Mutating an antibody Fv against a NifU N-terminal domain protein

The binder covered a patch of strands and adjoining loops, with charged side chains spread across it and a leucine on either flank. This surface belongs to a NIF system FeS cluster assembly NifU N-terminal domain-containing protein from Acidobacteriota.

Target sequence: MYSPQLLDHFQNPRNAGEVLNPDASVQIENPACGDILKLSIRISDDRIAEIRFLAKGCVPAMACASLLTELLLGRTVEDAHKLRREELVLKIGGLPEASVHASHLALDAWIALQKEFKT

Starting Fv: VH: QVQLVQSGAEVKKPGSSVKVSCKASGGDFSRHSTHWVRQAPGQGLEWIGRIDPKRDTANYNQKFKGRATITADKSTSTAYMELSSLRSEDTAVYYCARADDPVADLFAYWGQGTLVTVSS VL: QIQLTQSPSSLSASVGDRVTITCSASSSVSNIYWYQQKPGKAPKAWIYYTNRLYSGVPSRFSGSGSGTDYTLTISSLQPEDFATYYCQQTSGLPYTFGGGTKVEIK

This is the structural model for those sequences.
């Protein structure tokens, strides 16, 4: 059973789309299921000014991506670096075992994105 | 509480230059870009550019490239905007502005404005 | 550069009226910010990230929109709301403002 928080993020995604003129963007695929997550970001004064996602995949994958962007928006890069998968799982209201891959895809995309805008 | 205090009004002749200062108090000057925005009498707002004092880098509206120079002095927490080759259409109130944590690029703090009058 | 066109440029309204101001971008933007300005004063931050109210802004104000089309709405106009409102984009350099909408008392 999906949590109310997960269903809300799926039905009302936050920050869907692509950032115009991004500082970085990445696309990550889970080769086992074919889920795809694209993230794009703009940084201003060491703070996440814009972050957006496009996702193709299951309900949990889209929901985790949505929550990820909501948690990151407005944070300093330093604070955003501290985000852990366990926080994402907690704030989405938990994930069924079959859906755990969605939290890994979201965090993997975020980790990859950080490597692209390091300065 | 963050405050931005600008230098006083100036009257200039065409072809001259003006340098407006913006002294910040309260908050962390180095963590935020200082932006410059002008407003001609009875007109709207126009972004001139910004200075990132941590990286000592500036971005400019292309309209002012070659005429505007924006700098910062971290030791005095002061930003400067210099506009050269002044024309009558440069007559405006010049504002400095700064973002508020935690919202990037939102101009939450504004200086009182500096009237620059360019007349022959 | 991304141009913002505000409509109307001015309006007259009575206390209690519902007022809607539009901001149209020449190309897609991620968000619109709004500022309130009264004569002789610097602008004040009002709405950010399209629909979030800045600290101290009354709940009768709201913002909405996406892509190129954005609005600011005042559900029941009050005497202190007579001002000029400016939209702003920060999605591309240079940052740009709309031309402003002056809201006047009828």
């Amino acid at each position: 059973m999906y949590s109310p928080q997960l269903l809300d993020h799926f039905q009302n995604p936050r920050n869907a789309g692509e950032v115009l003129n991004p500082d970085a963007s990445v696309q990550i695929e889970n080769p086992a299921c074919g889920d795809i997550l694209k993230l794009s970001i703009r940084i201003s004064d060491d703070r996440i000014a814009e972050i957006r996602f496009l996702a193709k995949g299951c309900v949990p994958a889209m929901a985790c991506a949505s929550l990820l962007t909501e948690l990151l928006l407005g944070r300093t890069v330093e604070d955003a670096h501290k985000l852990r998968r366990e926080e994402l799982v907690l704030k989405i209201g938990g994930l069924p075992e079959a859906s755990v891959h969605a939290s890994h895809l979201a965090l993997d995309a975020w980790i990859a994105l950080q490597k692209e805008f390091k300065t | 509480q963050v405050q931005l205090v600008q230098s006083g009004a100036e009257v200039k002749k065409p072809g001259s230059s003006v340098k407006v200062s913006c002294k910040a108090s309260g908050g962390d000057f180095s963590r935020h870009s200082t932006h410059w925005v002008r407003q001609a009498p009875g007109q709207g707002l126009e972004w001139i550019g910004r200075i990132d004092p941590k990286r000592d880098t500036a971005n400019y509206n292309q309209k002012f490239k070659g005429r505007a120079t924006i700098t910062a002095d971290k030791s005095t927490s002061t930003a400067y905007m210099e506009l050269s080759s002044l024309r009558s259409e440069d007559t405006a109130v010049y504002y400095c502005a700064r973002a508020d944590d935690p919202v990037a690029d939102l101009f939450a703090y504004w200086g009182q404005g500096t009237l620059v009058t360019v007349s022959s | 550069q991304i141009q913002l066109t505000q409509s109307p440029s001015s309006l007259s309204a009575s206390v209690g009226d519902r007022v809607t101001i539009t901001c149209s971008a020449s190309s897609s933007v991620s968000n619109i910010y709004w500022y309130q300005q009264k004569p002789g004063k610097a602008p004040k931050a009002w709405i950010y990230y399209t629909n979030r109210l800045y600290s101290g802004v009354p709940s009768r104000f709201s913002g909405s929109g996406s892509g190129t089309d954005y609005t600011l709405t005042i559900s029941s106009l009050q005497p202190e709301d007579f001002a000029t409102y400016y939209c702003q984009q920060t999605s591309g350099l240079p940052y740009t403002f709309g031309g402003g909408t002056k809201v006047e008392i009828k």

All structures and binding effects here were computed, not measured. Numbering is sequential along each chain, with H: and L: marking the binder's heavy and light chains and target residues left unprefixed. At the outset, the heavy chain met Arg42, the stretch from Ser44 to Arg47, and Ala49, while the light chain reached Leu20, Arg42, Glu50, Arg52 and Leu73. Each trial began from the best design so far, the parent.

Trial 1 combined H:A104F and L:S91T. H:Ala104 had rested against Arg47 and Ala49, and L:Ser91 against Leu20. Predicted binding after these mutations was greatly reduced. No reliable pose emerged; either larger side chain may have crowded the interface.

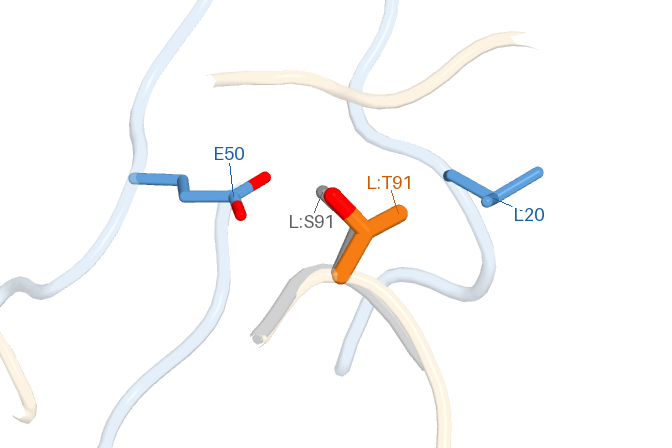
L:S91T is overlaid on the parent's pose near Leu20 and Glu50, with the old side chain gray, the new one orange and target residues blue. Dashes in these pictures mark polar contacts in a single prediction; a bond that most other predictions lack is treated as absent in the text.

Trial 2 made L:S91Y alone, at the serine beside Leu20. The variant was predicted to bind far less strongly than the parent. It could not be placed with confidence, suggesting too little room for a ring.

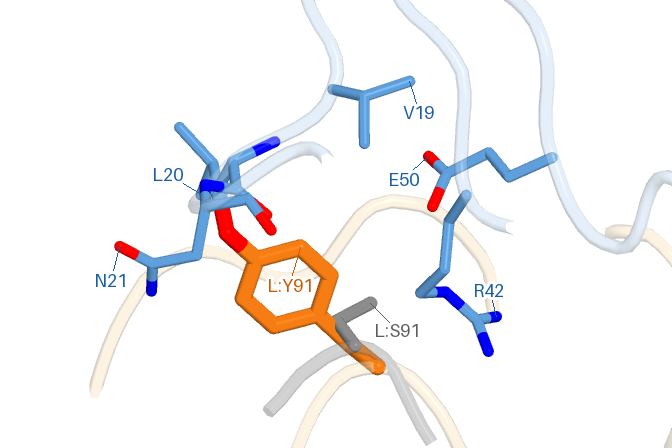
L:S91Y is shown with Leu20, Asn21, Arg42 and Glu50.

Trial 3 paired H:D101M with L:T90G. H:Asp101 had formed a salt bridge with Arg47, and L:Thr90 had hydrogen-bonded to Arg42. With both mutations, modelled binding weakened sharply. The pose became uncertain, perhaps because polar partners for two arginines went at once.

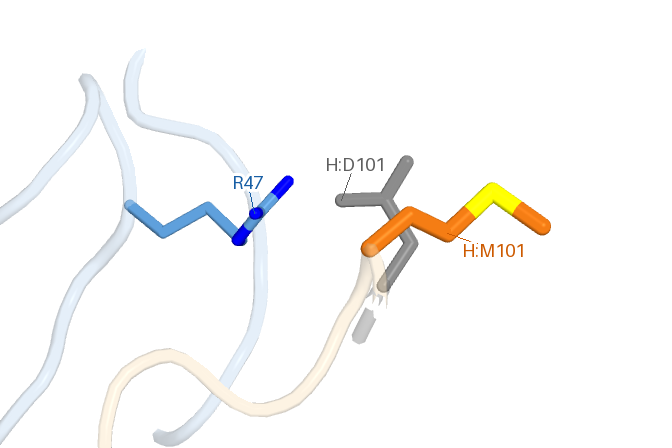
H:D101M is shown beside Arg47.

Trial 4 introduced H:P102S in CDR-H3, where the proline had only grazed Arg47 and Gly74. Predicted binding improved, and this became the parent. The serine made equally little contact, and H:Asp101 lost its salt bridge to Arg47, so the contacts did not explain the gain. Removing proline's backbone constraint may have relaxed the loop.

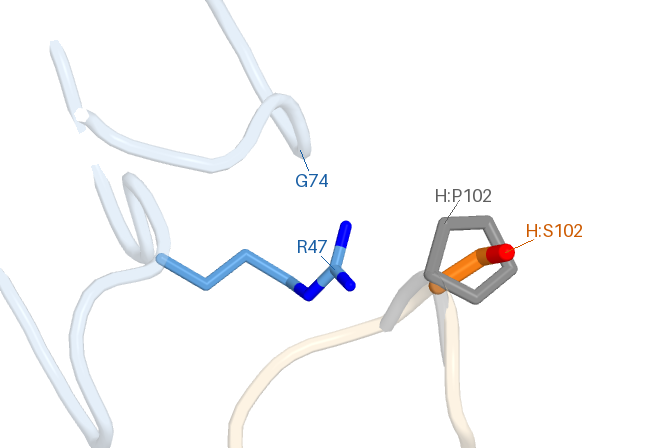
H:P102S appears with Arg47 and Gly74.

Trial 5 combined H:A99S and L:N31F. H:Ala99 had no consistent target contact, and L:Asn31 had just brushed Arg52. The variant was computed to bind more strongly than the parent, and both mutations were kept. H:Ser99 lightly touched Asp45, while L:Phe31 lay against Glu50. L:Tyr95 gained a hydrogen bond to Arg42, and L:Ser30 traded its backbone hydrogen bond to Arg52 for packing. Extra buried surface may have helped, but neither mutation was tested alone.

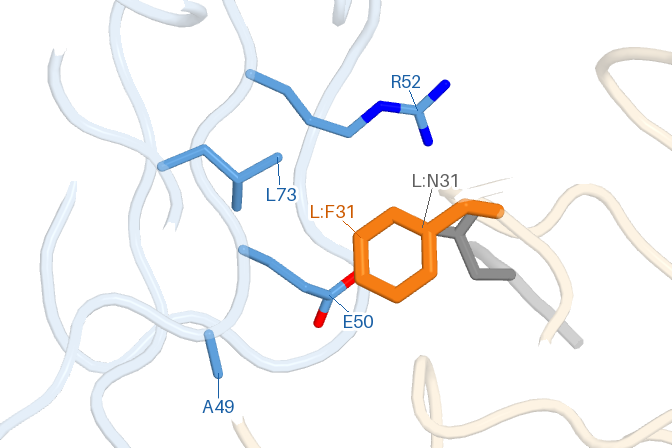
L:N31F is shown with Ala49, Glu50, Arg52 and Leu73.

Trial 6 made L:G92N, at a glycine that had skimmed Leu20 and Asn21. With this mutation, predicted binding weakened. The asparagine hydrogen-bonded to Asn21, but L:Ser30 no longer leaned on Arg52. The new bond may not have repaid the cost of fitting a side chain into this loop.

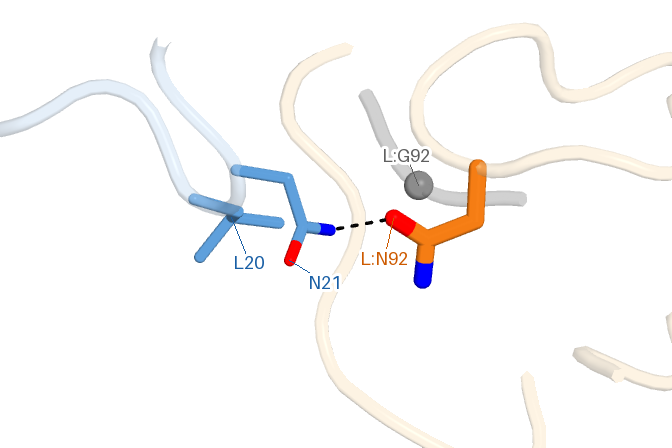
L:G92N appears beside Leu20 and Asn21.

Trial 7 joined L:Y49W and L:S91W. L:Tyr49 had rested on Leu73, and in this parent L:Ser91 hydrogen-bonded to Glu50. Computed binding after the pair was much reduced. No dependable pose was found, and the earlier results made bulk at L:Ser91 the likelier cause.

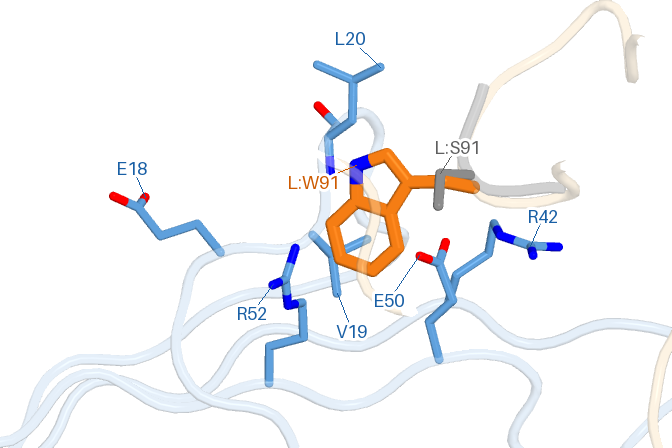
L:S91W is overlaid on the parent's pose near Leu20, Arg42, Glu50 and Arg52.

Trial 8 took L:Y49W alone, replacing the tyrosine against Leu73. The variant was predicted to bind less strongly than the parent. Tryptophan still covered Leu73, but L:Ser91 lost its hydrogen bond to Glu50, and L:Ser30 went from packing against Arg52 to a backbone hydrogen bond. The larger ring may have nudged the light chain.

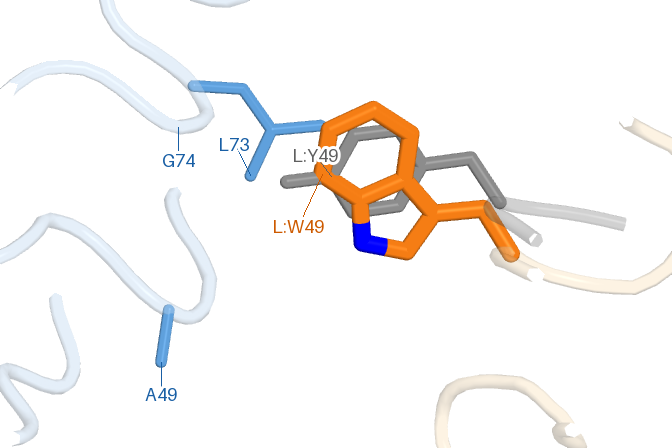
L:Y49W is shown with Ala49, Leu73 and Gly74.

Trial 9 made L:S28W and L:V29K, at two CDR-L1 residues that had scarcely reached Arg52. With these mutations, modelled binding weakened. The tryptophan settled against Leu20 and the lysine stayed marginal, while L:Ser30 lost its packing against Glu50 and Arg52. The new hydrophobic contact seemed to come at the expense of the loop's fit.

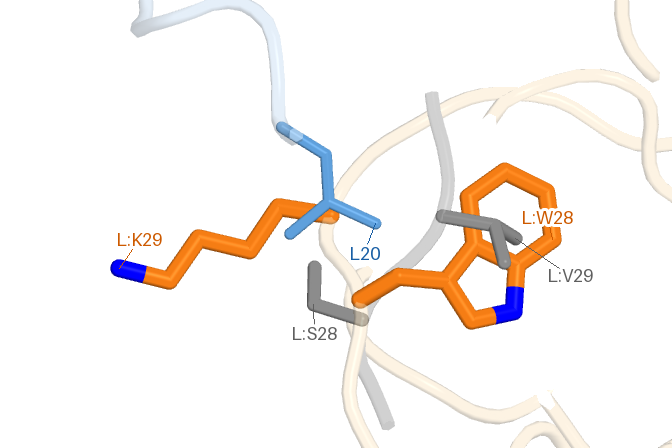
L:S28W and L:V29K are shown near Leu20, with the parent overlaid on the new pose.

Trial 10 combined H:R55G and L:G92R. H:Arg55 had formed a salt bridge with Asp46, and L:Gly92 had lightly touched Leu20 and Asn21. Predicted binding afterward was greatly reduced. There was no trustworthy pose; losing the charge pair, replacing the glycine or both could have been responsible.

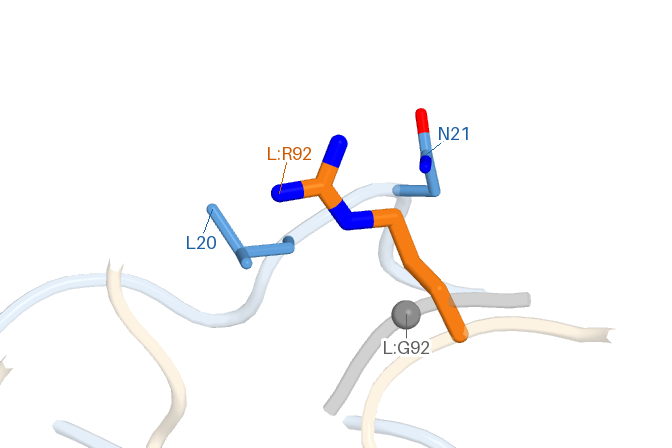
L:G92R appears with Leu20 and Asn21.

Trial 11 paired H:S102Q with L:Y49W. H:Ser102 had grazed Arg47 and Gly74, and L:Tyr49 had lain against Leu73. The variant was predicted to bind more strongly than the parent, and replaced it. The glutamine remained peripheral, while the tryptophan now covered Gly74 as well as Leu73. Since L:Y49W alone had set the same parent back, the glutamine made the difference, possibly by helping the ring settle. Its effect without the tryptophan was not tested.

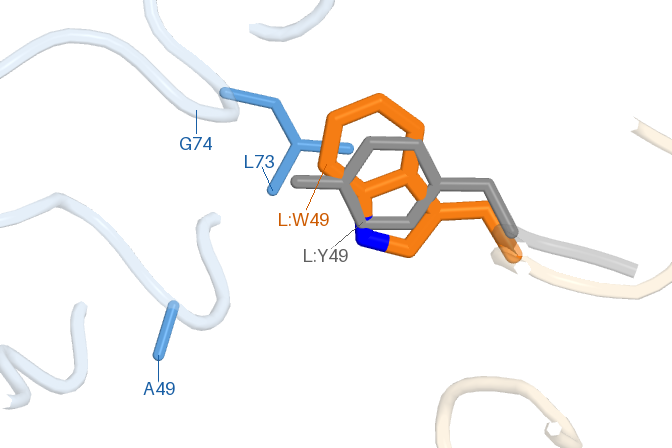
L:Y49W appears alongside Ala49, Leu73 and Gly74.

Trial 12 made H:S33H, at a serine that had held Asp45 through two hydrogen bonds, one involving backbone. With histidine, computed binding weakened sharply. Both bonds survived and H:Ser99 added another, so the contacts explained little. The ring may have displaced its neighbours, as H:Asp105 now sat near the similarly charged Asp45.

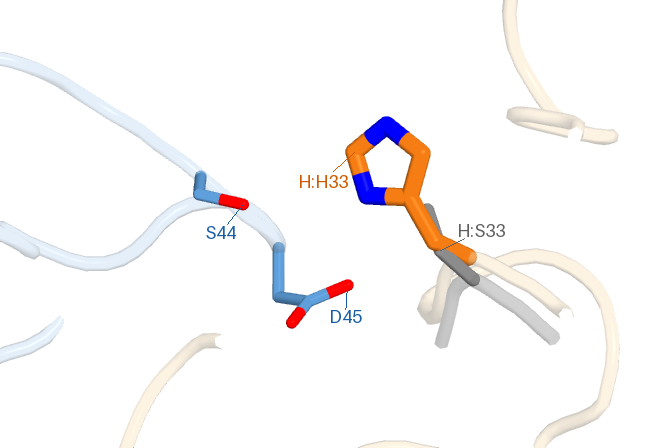
H:S33H is shown with Ser44 and Asp45.

Trial 13 combined H:R31K and H:D105H. H:Arg31 had only brushed Asp45, whereas H:Asp105 had a salt bridge to Arg42 and a hydrogen bond to Ser44. Predicted binding after these mutations was far lower. The complex could not be modelled confidently, and the missing carboxylate was the more plausible cause.

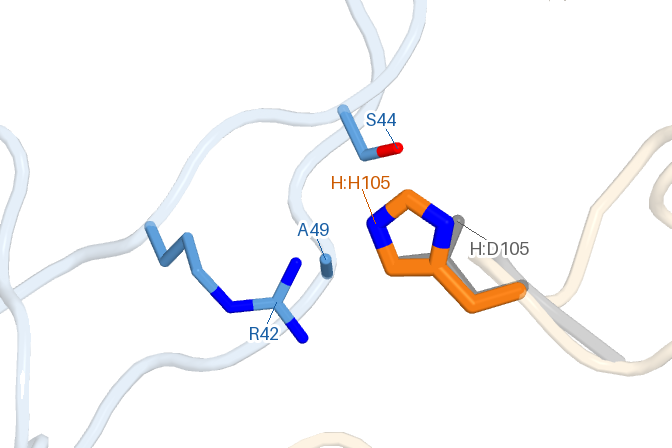
H:D105H is overlaid on the parent's pose near Arg42, Ser44 and Ala49.

Trial 14 made L:S91Y and L:Y95E. L:Ser91 by now made only glancing contact with Leu20, Asn21 and Glu50, while L:Tyr95 hydrogen-bonded to Arg42. The variant was expected to bind far less strongly than the parent. It had no convincing pose, so a potential acidic partner for Arg42 evidently did not rescue L:S91Y.

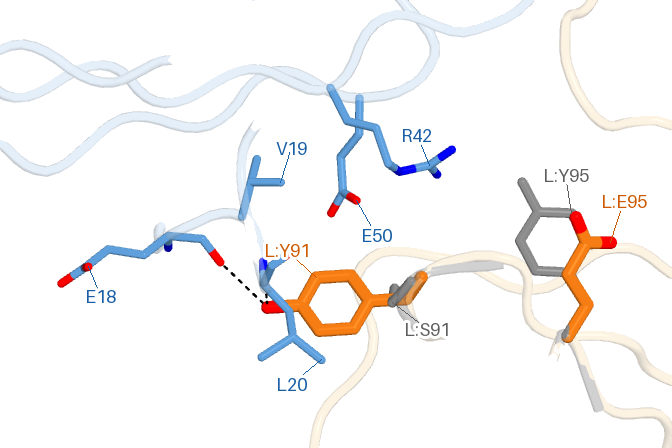
L:S91Y and L:Y95E appear with Leu20, Arg42 and Glu50.

Trial 15 made H:D105S alone, at the aspartate linking Arg42 and Ser44. With serine, predicted binding weakened greatly. The new side chain just reached Ser44 and kept neither bond, suggesting that this site needed the charge and reach of a carboxylate.

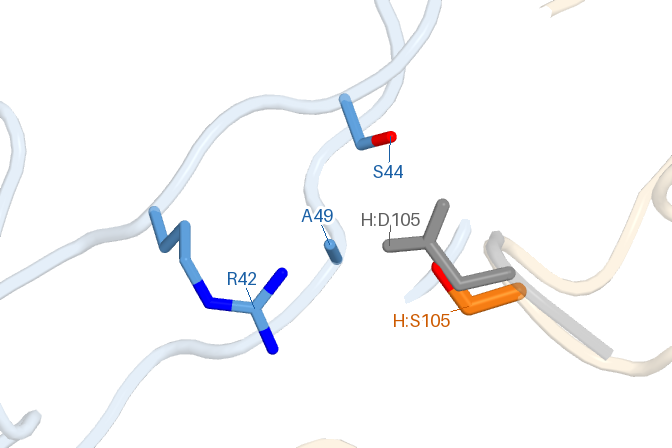
H:D105S is shown with Arg42, Ser44 and Ala49.

Trial 16 paired H:D105T with L:T90G. Both old residues had engaged Arg42, the aspartate by its salt bridge and the threonine by a backbone hydrogen bond. Modelled binding afterward was much reduced. H:Thr105 merely grazed Ala49, as L:Gly90 did Glu50, and L:Tyr95 also let go of Arg42. Stripping that arginine of its partners probably explained the drop.

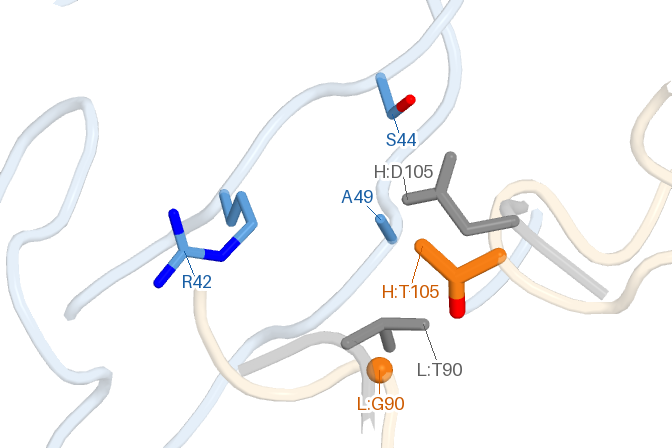
H:D105T and L:T90G appear with Arg42, Ser44 and Ala49.

The best design came from trial 11 and carried H:A99S, H:P102Q, L:N31F and L:Y49W relative to the start. Its interface was confidently modelled, and its predicted binding was far better than the starting Fv's.

Final Fv: VH: QVQLVQSGAEVKKPGSSVKVSCKASGGDFSRHSTHWVRQAPGQGLEWIGRIDPKRDTANYNQKFKGRATITADKSTSTAYMELSSLRSEDTAVYYCARSDDQVADLFAYWGQGTLVTVSS VL: QIQLTQSPSSLSASVGDRVTITCSASSSVSFIYWYQQKPGKAPKAWIYWTNRLYSGVPSRFSGSGSGTDYTLTISSLQPEDFATYYCQQTSGLPYTFGGGTKVEIK

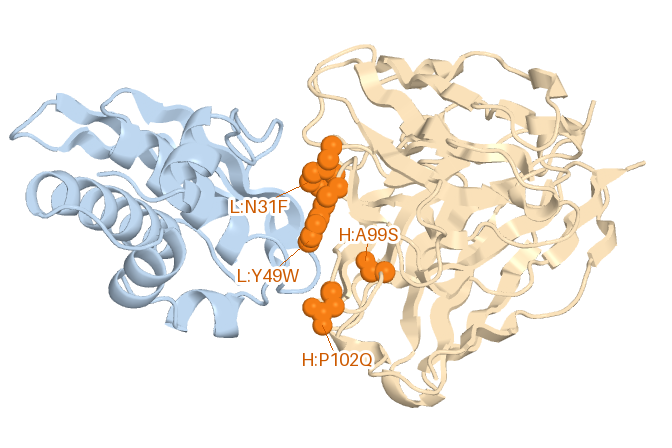
The whole final complex is shown with the target pale blue, the binder pale orange and the side chains that differ from the start as orange spheres.

On this target, the predictions favored a preserved polar core. That meant aspartate at H:105 for Arg42 and Ser44, with L:Thr90 and L:Tyr95 also hydrogen-bonding to Arg42, a small serine at H:33 for Asp45, and the positive H:Lys54 and H:Arg55 facing Asp46. Gains came around that core, in designs with aromatic rings at L:31 against Glu50 and L:49 against Leu73, and with serine or glutamine replacing proline at H:102. Tryptophan at L:49 was favored only alongside H:Gln102. The predictions argued against removing the H:Asp105 carboxylate or enlarging H:Ser33, L:Ser91 or L:Gly92, even where a larger residue brought an extra hydrogen bond.